The target is a PilZ domain-containing protein from Hyphomicrobiales.

Target sequence: MARVKPPQERRREERQRTRLRSGKIVNLDGRFVVECQFIDIAPHGAKIRVREALYMPERFWLFDDHYARALLARLAWRKGREFGVEFIIDPTVIPLDEERLAHLAGKYYSL

Starting binder: SRLEEDIRFLIKHYAWLAKQAIRLARERGGSTPEEDRRVAEAFLRALQADIRRLERRDAEAQQ

Nothing here is measured in a lab: the structures are computed, and each effect is judged by how a prediction model rates the interface.

## Variant 1: four positions facing the target

F9G/H13V/Y14S/D50Q scores far below the starting design, which remains the baseline. In that design, the binder's Phe9 rests on the target's Ile41, Ala42, Pro43 and Tyr67, while His13 hydrogen-bonds to the backbone of target Pro43. Binder Tyr14 and Asp50 hold target Arg69 through a hydrogen bond and a salt bridge. The variant has no reliable placement, plausibly because it gives up so much at once.

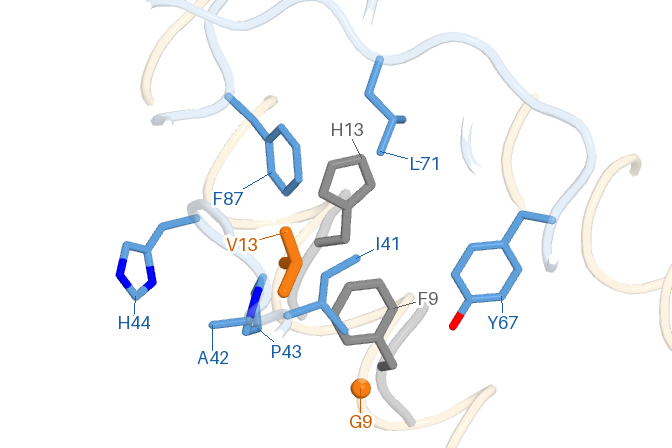
H13V and F9G, overlaid on the earlier pose near target Ile41, Pro43 and Tyr67, with old side chains gray, new ones orange and target residues blue. Dashes in these pictures mark polar contacts in a single prediction; a bond that most other predictions lack is treated as absent in the text.

## Variant 2: outside the interface

E4A/R8E/K19R/L47A is predicted to stabilize the complex and becomes the baseline. None of these positions makes steady contact with the target before or after, so contacts do not explain the gain.

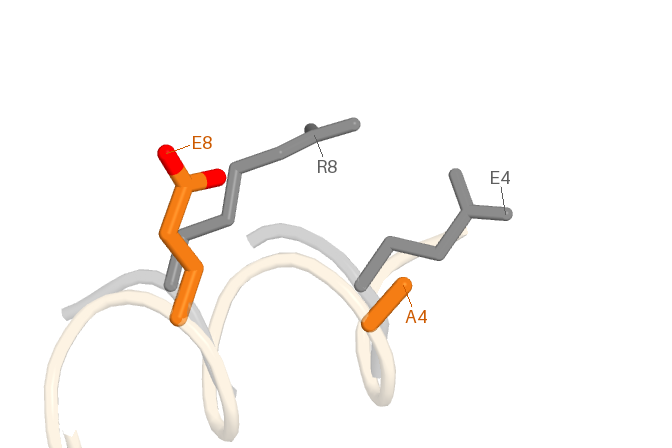
E4A and R8E, with no target residue close enough to draw.

## Variant 3: around Tyr67

R2Q/L10Y/K12E/R57L scores below the baseline. The binder's Tyr10 and Glu12 keep their predecessors' contacts with target Tyr67 and Pro43, respectively, and Gln2 only grazes target His66. The clearest loss is at binder position 57, where leucine cannot replace arginine's hydrogen bonds to the backbone of target His66 and Tyr67.

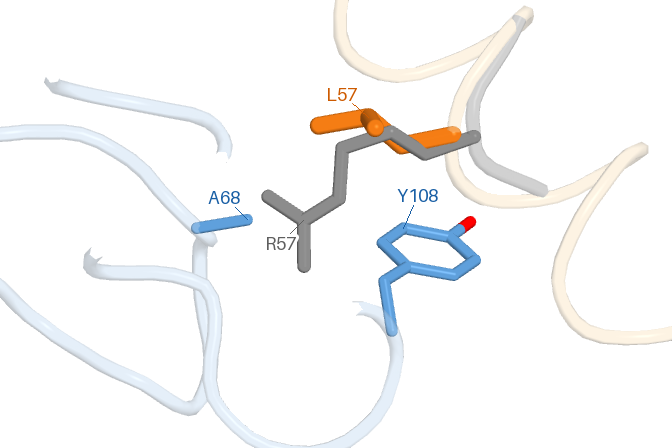
R57L near target Ala68 and Tyr108, with the old binder overlaid on the new pose.

## Variant 4: around Ile89

L17I/L24T/F43A is predicted to destabilize the complex. All three original binder residues lie against target Ile89. Ile17 keeps that contact and adds target Phe87, but Thr24 loses touch and Ala43 hardly reaches. Thinner hydrophobic cover over Ile89 is a likely cost.

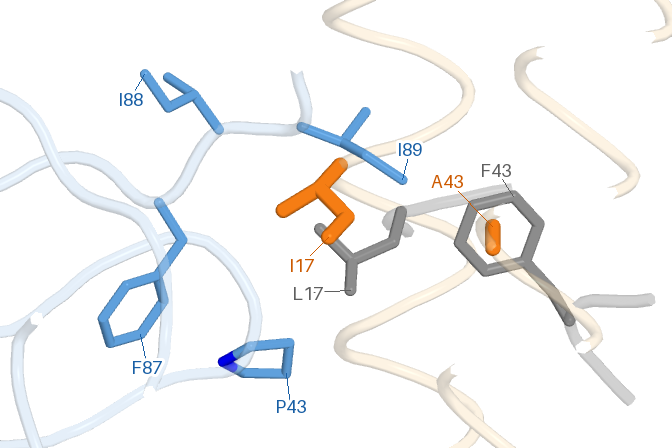
L17I and F43A beside target Pro43, Phe87, Ile88 and Ile89.

## Variant 5: two tryptophans and a glutamate

F9W/R53W/L54E scores above the baseline and replaces it. The binder's Trp9 still covers target Ile41, Ala42 and Pro43, and adds a hydrogen bond to the Ala42 backbone, which phenylalanine's side chain cannot make. Binder Trp53 trades a backbone hydrogen bond for packing against target His66 and Tyr67, and Glu54 hydrogen-bonds to both. These gains seem to outweigh the bonds that binder Asp6 and Arg57 lose to His66, though no single edit can be credited.

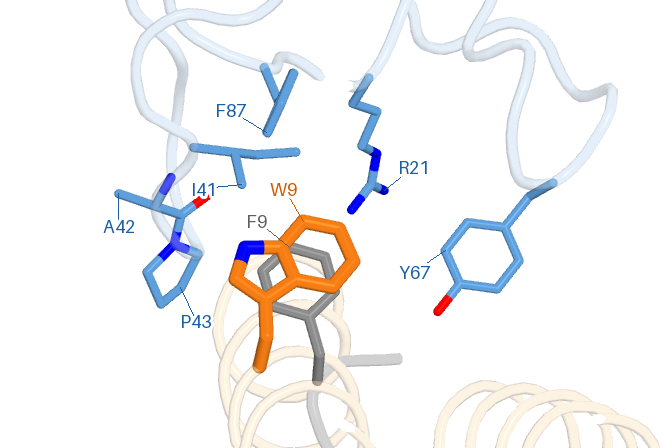
F9W among target Ile41, Ala42, Pro43, Tyr67 and Phe87.

## Variant 6: three aromatic rings

With E5Y/L10W/D50F, the score falls far below the baseline. The binder shifts: Tyr5 gives up a salt bridge to target Arg19 to sit by target Ile41, Asp64 and Tyr67, and Trp10 contacts target Arg69 instead of Tyr67. Binder Phe50 cannot reproduce aspartate's salt bridge to Arg69. The added bulk may disturb the fit, since binder Trp16 also comes off target Pro43.

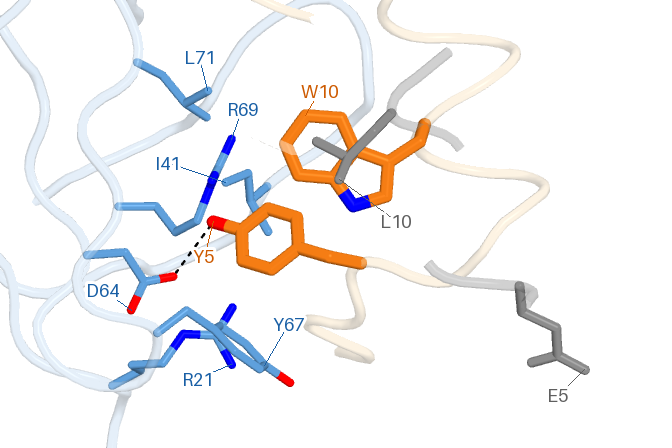
E5Y and L10W near target Ile41, Asp64, Tyr67 and Arg69, with the old binder overlaid on the new pose.

## Variant 7: basic side chains

R2K/K12R/W53R is predicted to destabilize the complex. Binder Lys2 gains a hydrogen bond to target His66, and Arg12 stays on target Pro43. Binder Arg53, however, gives up tryptophan's packing and sits near the like charge of target Arg69, while Glu54 loses both its hydrogen bonds. The trouble may lie in this local arrangement more than in arginine itself.

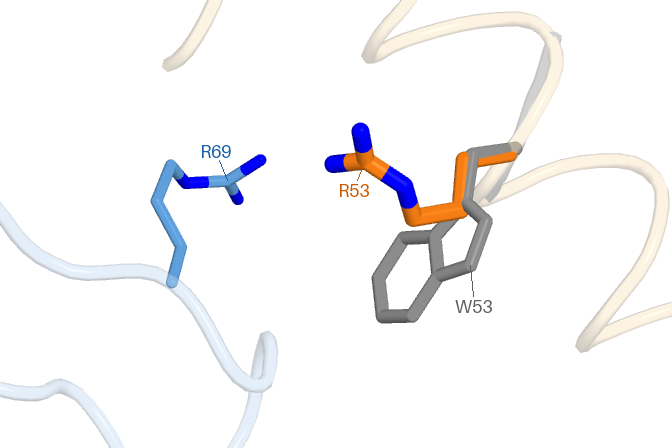
W53R beside target Arg69, with the old binder overlaid on the new pose.

## Variant 8: positions 13, 53 and 54

H13S/W53R/E54L scores above the baseline and is carried forward. Binder Ser13 leaves histidine's contacts with target Pro43, Leu71 and Phe87 and hydrogen-bonds to target Arg69. Binder Arg53, now beside leucine, bonds to the backbone of target Tyr67, Leu54 lies against that tyrosine, and Asp6 bonds to it and to target His66. W53R has now appeared in both a loss and a gain, suggesting that its surroundings matter.

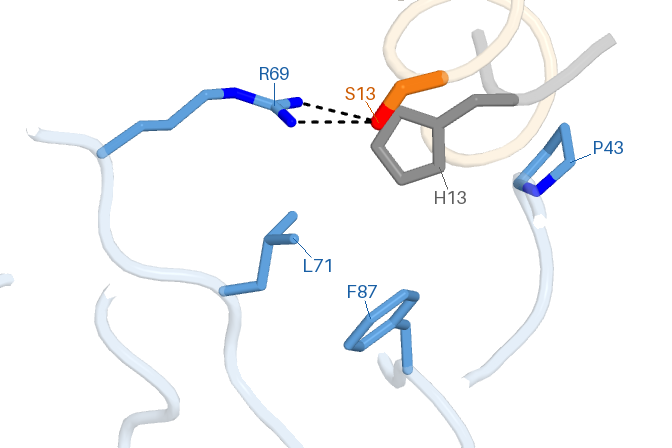
H13S among target Pro43, Arg69, Leu71 and Phe87.

## Variant 9: along both helices

D6F/S13H/L24K/R57T lands below the baseline. Binder Phe6 touches target Tyr67 and Arg69 but cannot form aspartate's hydrogen bonds, and Thr57 no longer reaches target His66. Binder His13 swaps the Arg69 bond for its earlier contacts, while Lys24 leaves target Pro91 for the backbone of target Ile89. The lost bonds around His66 and Tyr67 may be part of the cost.

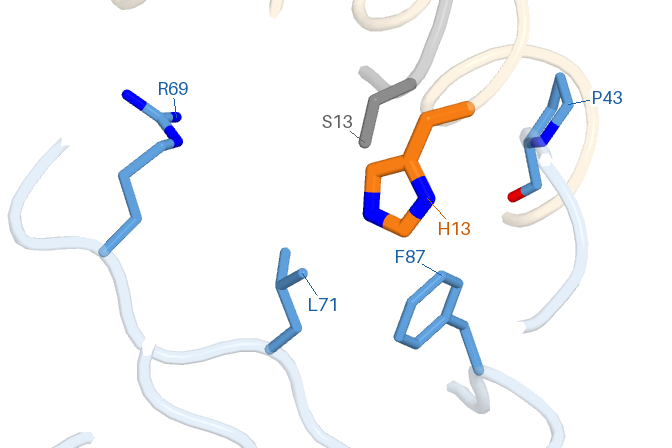
S13H with target Pro43, Arg69, Leu71 and Phe87.

## Variant 10: phenylalanine at position 9

W9F/A25M/E41R scores level with the baseline, which stays. Binder Phe9 covers target Ile41, Ala42, Pro43 and Tyr67, while the other two positions remain out of contact. Either aromatic ring appears to serve here. Binder Tyr14 and Asp50 lose their bonds to target Arg69 with no net penalty, so those bonds may not be essential.

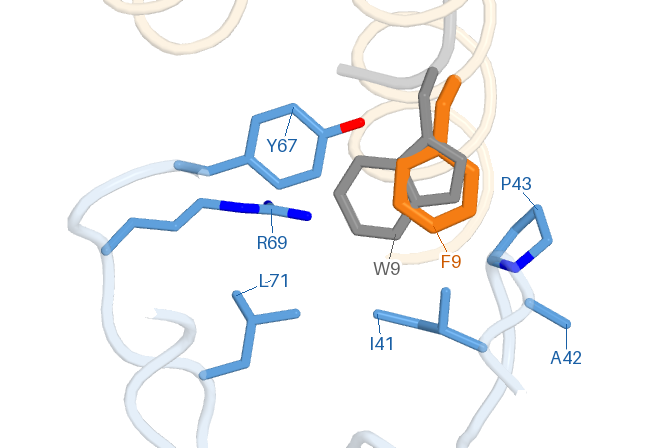
W9F against target Ile41, Ala42, Pro43 and Tyr67.

## Variant 11: the first helix

W9S/K12I/W16E is predicted to destabilize the complex severely, and no dependable pose emerges. In the baseline, binder Trp9 covers target Ile41 and Tyr67, Trp16 covers target Pro43, His44 and Phe87, and Lys12 merely brushes Pro43. Replacing both large rings with polar groups probably removes much of the buried nonpolar surface.

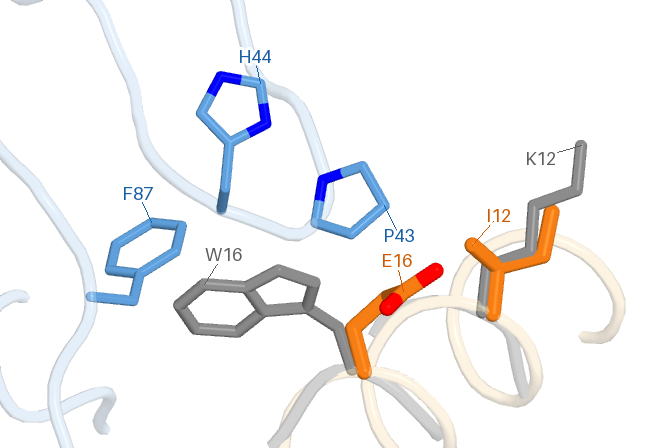
W16E and K12I, overlaid on the earlier pose near target Pro43, His44 and Phe87.

## Variant 12: smaller side chains

R2Q/F43V/L54G scores far below the baseline. Binder position 2 stays out of steady contact, and Val43 still reaches target Ile89. Gly54 has no side chain to put against target Tyr67, and binder Leu10 and Arg53 lose their hold on that residue too. Exposing Tyr67 is a plausible cause, and glycine also tends to loosen helices.

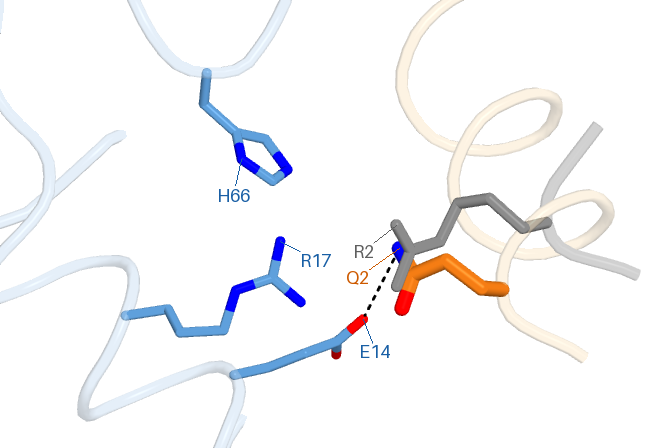
R2Q near target Glu14, Arg17 and His66.

## Variant 13: the partners of Arg69

For S13Q/Y14E/D50W, the prediction is a less stable complex. All three new binder residues engage target Arg69: Gln13 keeps a hydrogen bond, Glu14 forms a salt bridge in place of tyrosine's bond and packing, and Trp50 replaces a salt bridge with packing. Binder Asp6, meanwhile, loses target His66. Simply contacting Arg69 does not appear to be enough.

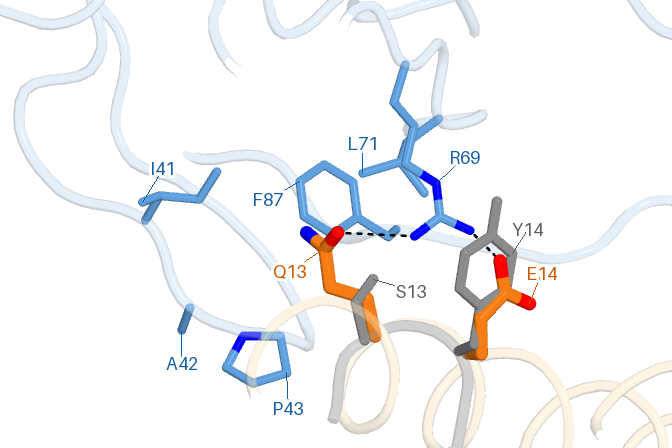
S13Q and Y14E near target Pro43, Arg69, Leu71 and Phe87.

## Variant 14: positions 10, 43 and 53

L10E/F43W/R53F drops far below the baseline, leaving the binder's placement uncertain. The edits put a charge where binder Leu10 meets target Tyr67 and Arg69, enlarge the ring beside target Ile89, and remove binder Arg53's backbone hydrogen bond. Burying glutamate could be costly, but the three effects cannot be separated.

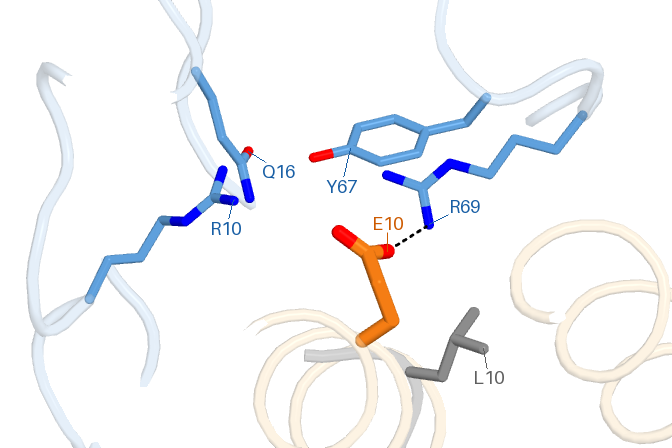
L10E with target Arg10, Gln16, Tyr67 and Arg69.

## Variant 15: the periphery

R19K/R28K/D36E/A49E leaves predicted stability essentially unchanged and is not kept. Among these binder residues, only Arg28 even skims the target, at Pro91, and none of the replacements makes steady contact.

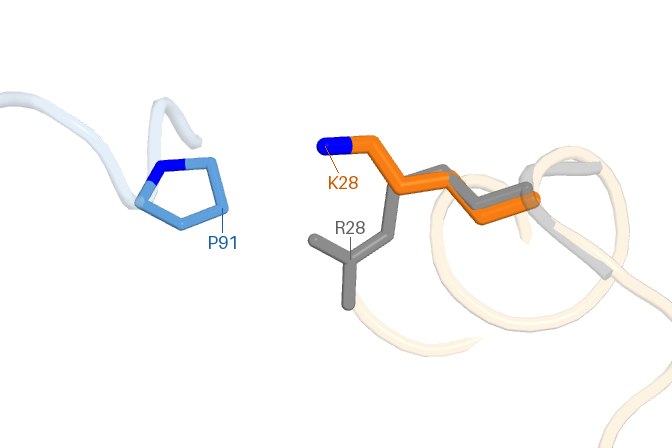
R28K near target Pro91.

## Variant 16: positions 6, 9 and 10

D6G/W9L/L10H scores far below the baseline. Binder Gly6 forfeits the hydrogen bonds to target His66 and Tyr67. Binder Leu9 and His10 both contact Tyr67 and target Arg69, and His10 adds a backbone hydrogen bond, but Tyr14 leaves Arg69 and Trp16 leaves target Pro43. The new contacts apparently cannot make up for the lost aspartate and the smaller side chain at position 9.

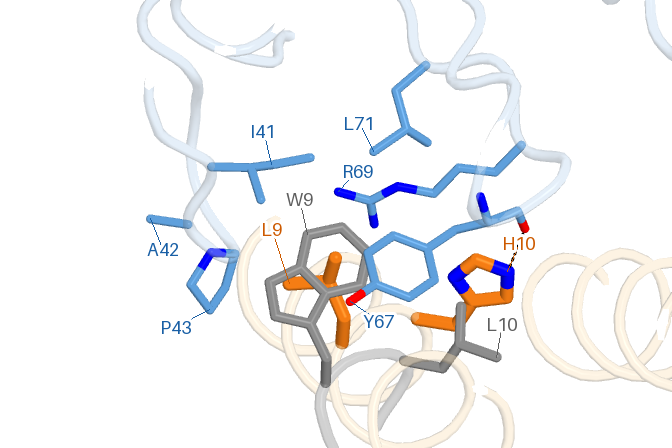
W9L and L10H among target Ile41, Pro43, Tyr67 and Arg69.

## The resulting design

Variant 8 is the best overall, scoring far above the start with a confidently predicted interface. Its net edits are E4A/R8E/F9W/H13S/K19R/L47A.

Final binder: SRLAEDIEWLIKSYAWLARQAIRLARERGGSTPEEDRRVAEAFLRAAQADIRRLERRDAEAQQ

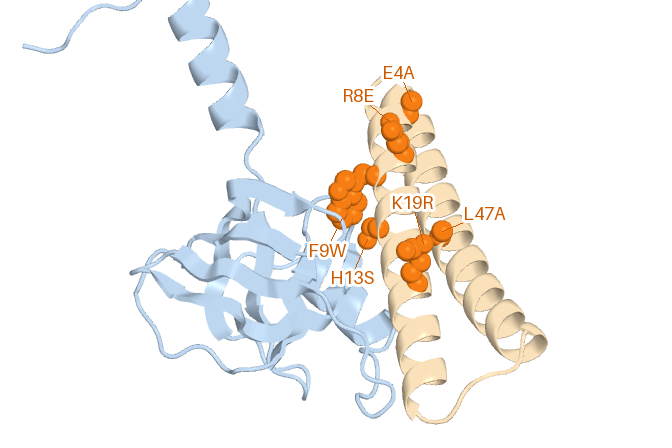
The final complex, with the target pale blue, the binder pale orange and side chains that differ from the start as orange spheres.

## What this target wants

The predictions favor large aromatic residues on the binder's first helix: tryptophan or phenylalanine at position 9 over target Ile41 and Tyr67, and Trp16 over target Pro43, His44 and Phe87. Binder Leu17, Ala21, Leu24 and Phe43 supply nonpolar cover for target Ile89 and Pro91.

Around target His66 and Tyr67, they favor packing combined with hydrogen bonds. Binder Leu10 and Leu54 provide the packing, Asp6 bonds to both target residues, and Arg53 and Arg57 reach the backbone. Trp53 with Glu54 is a workable alternative. Target Arg69 takes polar partners in binder Ser13, Tyr14 and Asp50, though not every bond seems necessary.

Because the edits come in groups, the warnings are inferences. The predictions disfavor glycine at binder positions 6, 9 or 54, polar replacements for the two tryptophans, smaller side chains at 43, and bulky rings at 10 or 50.